Q: The target is an ASCH domain-containing protein from Lactococcus, possibly a single domain of it: MKNHELKLDIRYFDDVKYGKKNFEIRNNDRDFKVGDILELKRFDGSRYVADVGVLGNPYMPVDKEQADTIKVRIKWMSRHLDDYNKLLEDAGLSFSSESVGLTLAIESVINDYFHTNTLPDGYVVLGVDLVKVVEG

The starting design is a 79-residue minibinder: MELVKTKNAKDEKGDPMRIEVYKDGNDYVVKIYAVVKPGQSRLSIYYSAFNAIMKMLEELGVTEEQKKKLRVNLVELKQ

Where do they meet?

A: All structures and binding effects here are computed from a model's assessment of the interface, not measured. The binder's first helix lays Leu43, Tyr46, Tyr47 and Phe50 across a largely hydrophobic target surface that includes Tyr84, Phe95, Val100, Thr103 and Leu104. Binder Ile53, Met54, Leu70 and Val72 also gather around Phe95, while the binder's fourth strand hydrogen-bonds to target Asn85.

Q: What happens in the first trial, I53K with V72L?

A: The pair is expected to reduce affinity, so the starting design remains the current lead. Both original residues touch target Phe95, but the variant cannot be placed reliably, and neither substitution can be singled out.

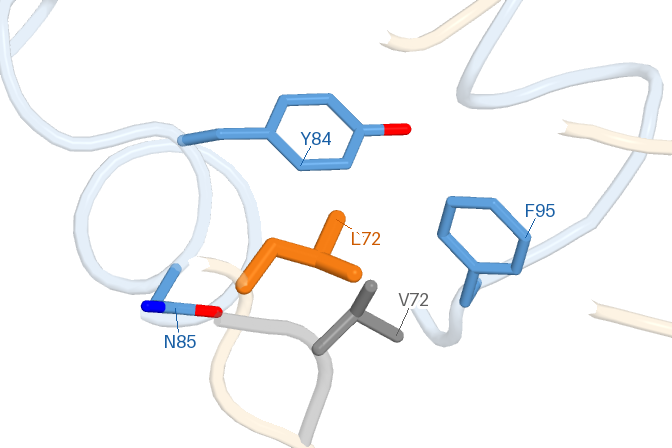
V72L near target Tyr84, Asn85 and Phe95, with the old side chain gray, the new one orange and target residues blue. Each close-up shows one of several predicted models, with close polar atoms joined by dashes; the discussion ignores those that don't recur across predictions.

Q: What about L43F?

A: It is predicted to be strongly beneficial and becomes the current lead. Leucine touches only target Thr103, whereas phenylalanine also reaches Leu81, Tyr84, Leu104 and Glu107. The larger ring probably fills a mostly nonpolar hollow.

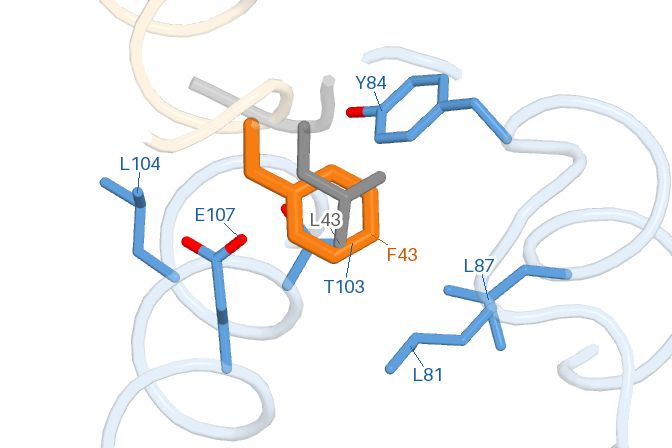
L43F among target Leu81, Tyr84, Thr103, Leu104 and Glu107.

Q: And Y47L, a turn along the helix?

A: The prediction is neutral, and Tyr47 stays. Either side chain rests against target Val100 and Leu104, suggesting that nonpolar contact matters more here than the ring or hydroxyl.

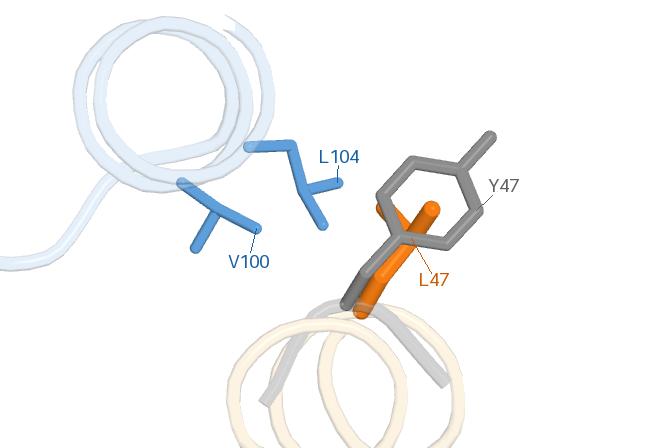
Y47L beside target Val100 and Leu104.

Q: How does F43V fare?

A: The calculation disfavors it. Valine keeps target Thr103, Leu104 and Glu107 but loses Leu81 and Tyr84, apparently being too short to span the hollow.

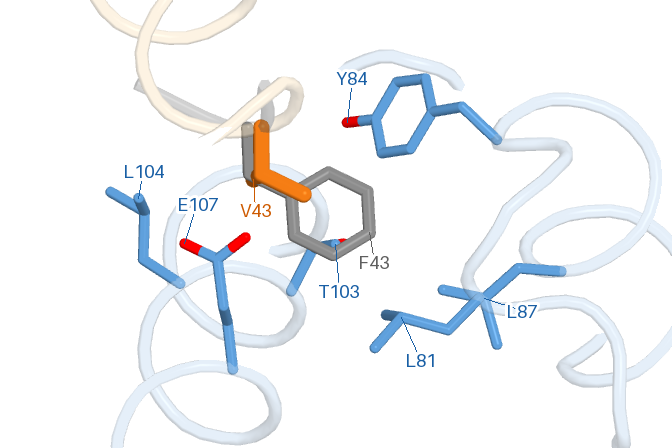
F43V with target Leu81, Tyr84, Thr103 and Leu104.

Q: What does I53R do?

A: It is expected to reduce affinity sharply. Isoleucine lies against target Phe95, and with arginine no dependable binding arrangement emerges. A charged group plausibly suits this nonpolar cluster poorly, which would also fit the earlier lysine variant.

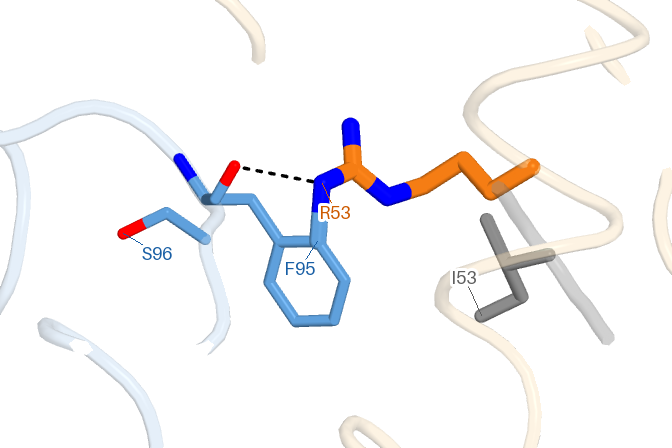
I53R near target Phe95 and Ser96.

Q: And F43Y together with I53N?

A: That combination is predicted to be highly deleterious. The modelled complex is too uncertain to assign new contacts. Both substitutions add polarity, in the Phe43 hollow and beside target Phe95 respectively, so either could be responsible.

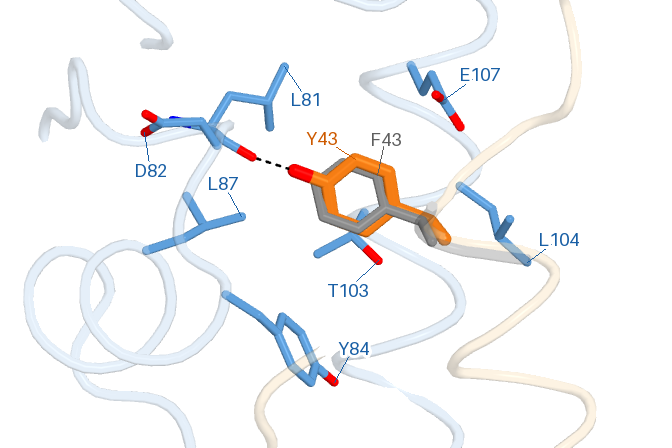
F43Y amid target Leu81, Asp82, Tyr84 and Glu107.

Q: What comes of Y46V with R71M?

A: Affinity is expected to fall. Valine keeps tyrosine's contact with target Tyr84 and adds Phe95, while methionine, on the fourth strand, touches target Asn85 as arginine does. Binder Gly39 gains a backbone hydrogen bond to target Asn117. These contacts do not explain the decline.

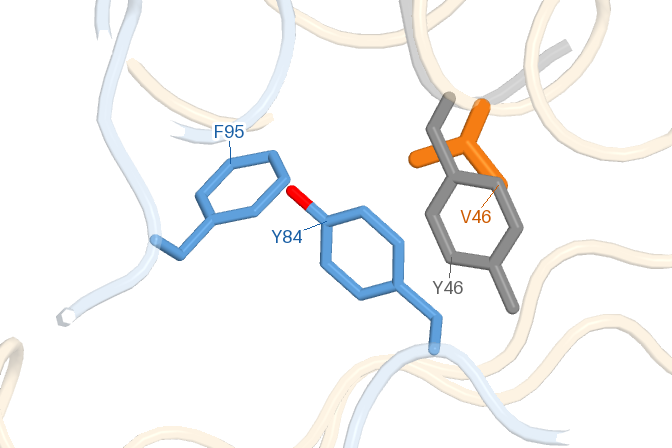
Y46V next to target Tyr84 and Phe95.

Q: What comes of R71K with V72L?

A: This pair is expected to enhance affinity, and both join Phe43 in the current lead. As before, position 71 touches target Asn85, and position 72 meets Phe95 while hydrogen-bonding to Asn85 through its backbone. Binder Gly39 gains its bond to target Asn117, but binder Asn73 loses its bond to Asn85, and Phe43 loses target Leu104. Leucine may fit Phe95 more snugly, though the contacts offer no clear cause.

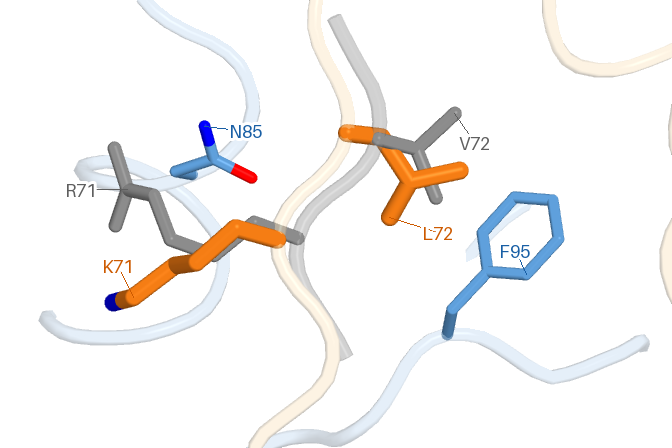
V72L and R71K alongside target Asn85 and Phe95.

Q: Back on the first helix, what about F50I?

A: It is heavily disfavored by the calculation. Phenylalanine spans target Phe95, Ser96, Ser97 and Val100. Isoleucine misses Val100, and the Gly39 bond disappears. Despite new contacts elsewhere, such as binder Leu57 with Phe95, the ring's reach seems hard to replace.

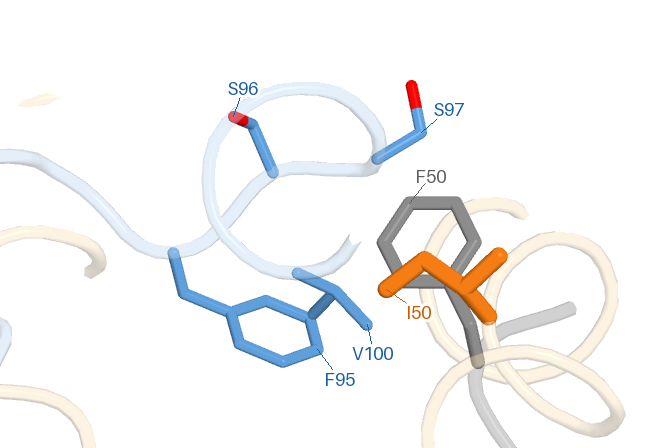
F50I against target Phe95, Ser96, Ser97 and Val100.

Q: Suppose Y46V is paired with K67L?

A: A large drop in affinity is predicted. Tyr46 sits against target Tyr84, whereas valine only grazes Tyr84, Phe95 and Val100. On the second helix, Lys67 skims target Ser94, and leucine merely brushes Ser94 and Phe95. Both trials containing Y46V fare worse, hinting that tyrosine's bulk helps, but neither isolates it.

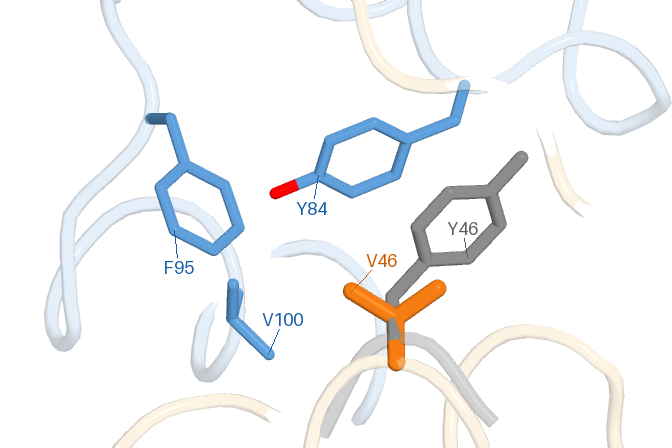
Y46V with target Tyr84, Phe95 and Val100.

Q: How about F43I?

A: It is predicted to be deleterious. Isoleucine retains target Tyr84 and Thr103 and picks up Leu104, but gives up Leu81, Leu87 and Glu107. Leucine, valine and isoleucine all trail phenylalanine, so hydrophobicity alone appears insufficient without a broad, flat ring.

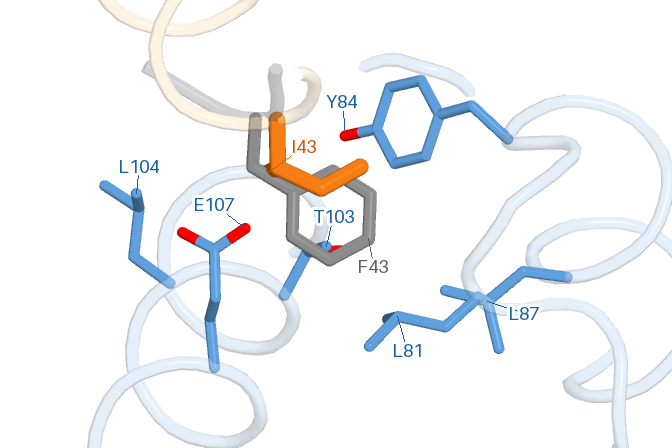
F43I among target Leu81, Tyr84, Leu87, Thr103 and Glu107.

Q: What of E64D and K67Y, both on the second helix?

A: Together they are expected to reduce affinity. Neither acid at position 64 makes lasting contact with the target. Tyr67 replaces lysine's glancing touch on target Ser94 with a hydrogen bond to the Phe95 backbone, which leaves the loss unexplained.

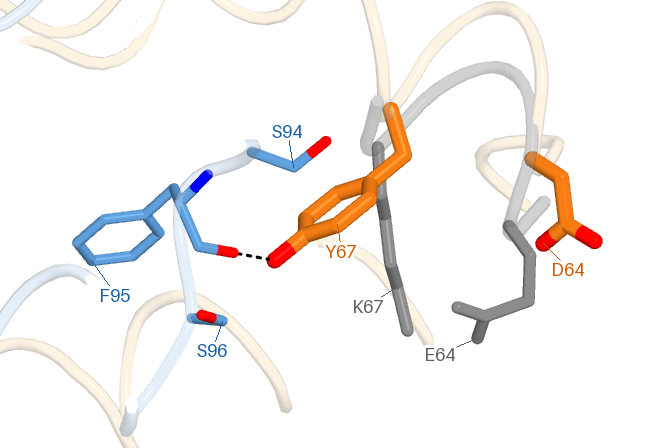
K67Y and E64D, shown with target Ser94, Phe95 and Ser96.

Q: And F43E with F50T?

A: The calculation strongly disfavors them. Glu43 touches target Thr103 and Leu104 but loses Leu81, Tyr84 and Leu87, and puts a negative charge near Glu107. Thr50 keeps target Phe95 and Ser97 while losing Ser96 and Val100. Repulsion and lost ring packing probably outweigh gains elsewhere, though their shares cannot be separated.

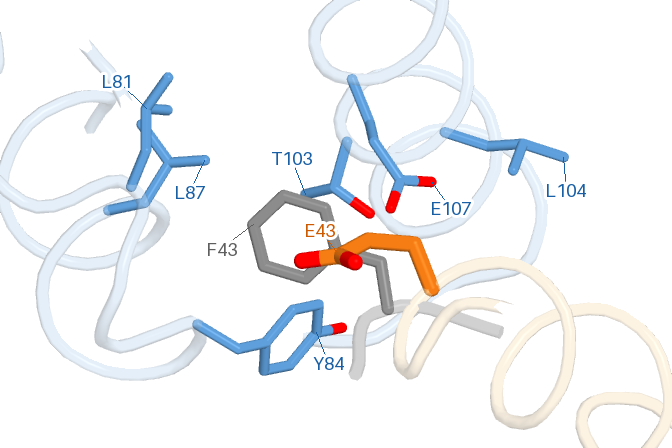
F43E near target Leu81, Tyr84, Thr103 and Glu107.

Q: How does Y47R do with K67Y?

A: The combination is predicted to be deleterious. Arg47 preserves tyrosine's contacts with target Val100 and Leu104, adding a hydrogen bond to Thr103 and a salt bridge to Glu107. Tyr67 leans on target Phe95 and bonds to its backbone, while binder Lys71 loses target Asn85. The new polar bonds may not repay the cost of shedding water, but neither substitution is tested alone.

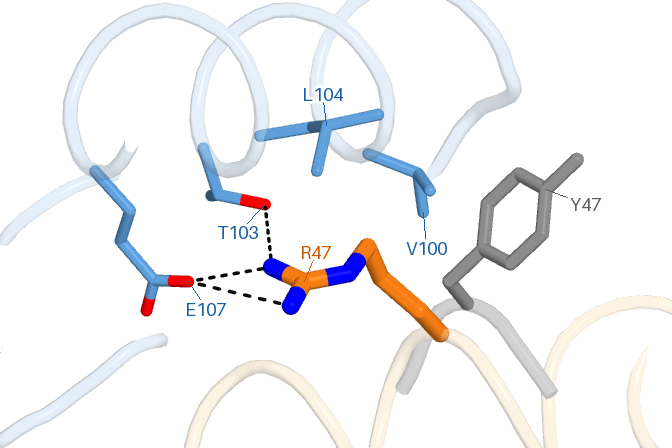
Y47R with target Val100, Thr103, Leu104 and Glu107.

Q: What is the effect of M54E?

A: It is expected to reduce affinity greatly. Both side chains touch target Phe95, so the likely problem is burying a carboxylate against a nonpolar ring that suits methionine. Regaining the bond from binder Asn73 to target Asn85 does not compensate.

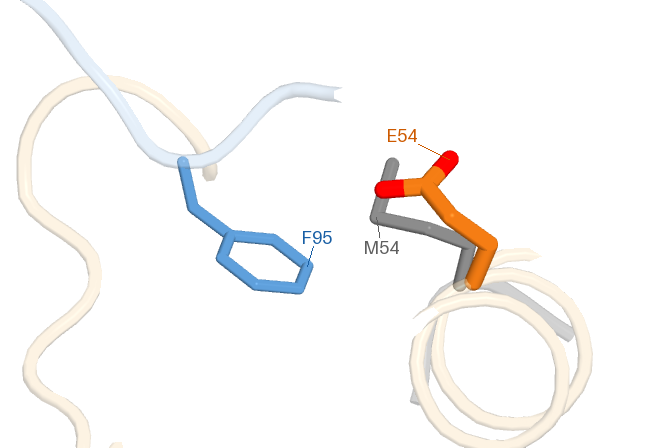
M54E beside target Phe95.

Q: And the loop substitutions V36I and L77E?

A: The calculation favors them, and both enter the current lead. Neither position has a persistent target contact before or after. An indirect effect on the binder's fold or charge is possible, but the interface does not explain the gain.

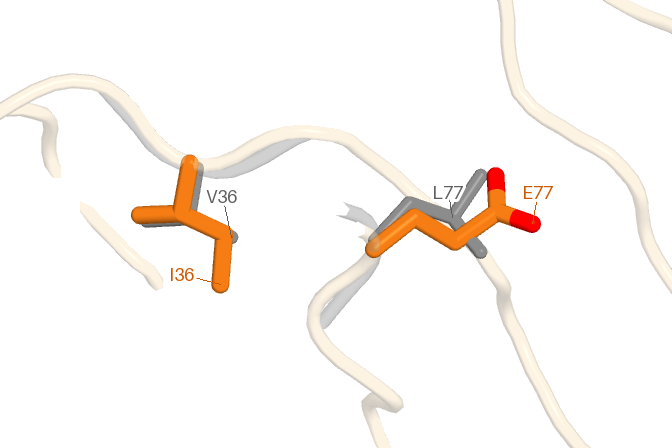
V36I and L77E, with no target residue near enough to draw.

Q: What about E64D with L72V?

A: They are predicted to be neutral and are not kept. Position 64 still makes no stable contact. Valine, like leucine, meets target Phe95 and bonds through its backbone to Asn85, and binder Asn73 regains its Asn85 bond. Either residue seems acceptable at 72, so leucine cannot safely be credited for the earlier gain.

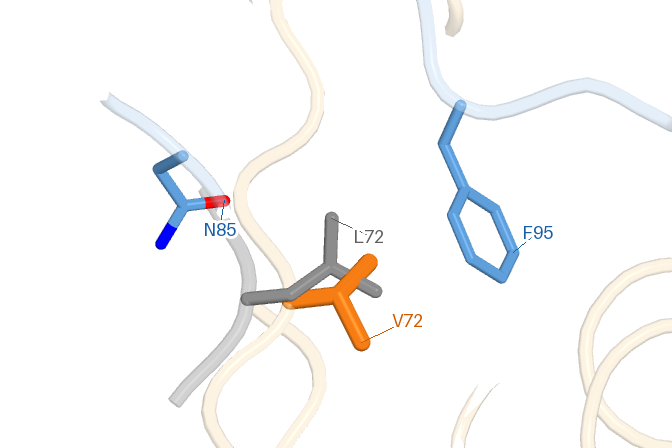
L72V next to target Asn85 and Phe95.

Q: Which design comes out best overall?

A: The one carrying V36I, L43F, R71K, V72L and L77E, which is predicted to bind far better than the start, with a confidently modelled interface. Its sequence is: MELVKTKNAKDEKGDPMRIEVYKDGNDYVVKIYAVIKPGQSRFSIYYSAFNAIMKMLEELGVTEEQKKKLKLNLVEEKQ

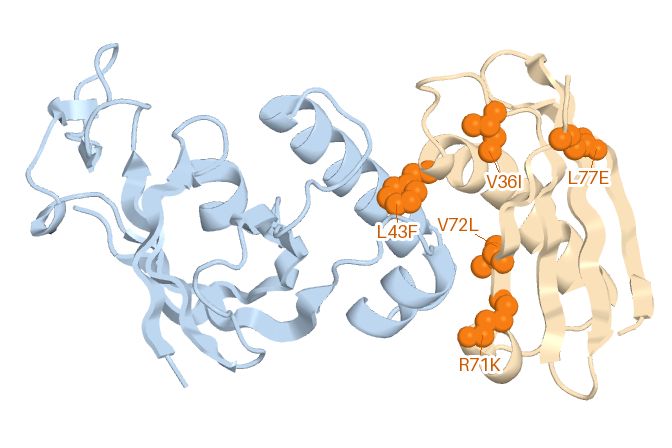
The final complex, with the target pale blue, the binder pale orange and side chains changed from the start as orange spheres.

Q: So what does this target want from a binder?

A: The predictions favor a helix with two aromatic anchors: Phe43 in the hollow lined by target Leu81, Tyr84, Leu87 and Thr103, and Phe50 reaching from target Phe95 to Val100. They also favor nonpolar side chains around Phe95, supplied by binder Ile53, Met54, Leu70 and leucine or valine at 72, whose backbone bonds to target Asn85. Binder Tyr46 seems worth keeping against target Tyr84, while position 47 accepts tyrosine or leucine.

They disfavor smaller side chains at either anchor and charge at 53 or 54, and probably an acid facing target Glu107. Extra hydrogen bonds or salt bridges do not by themselves ensure better predicted affinity.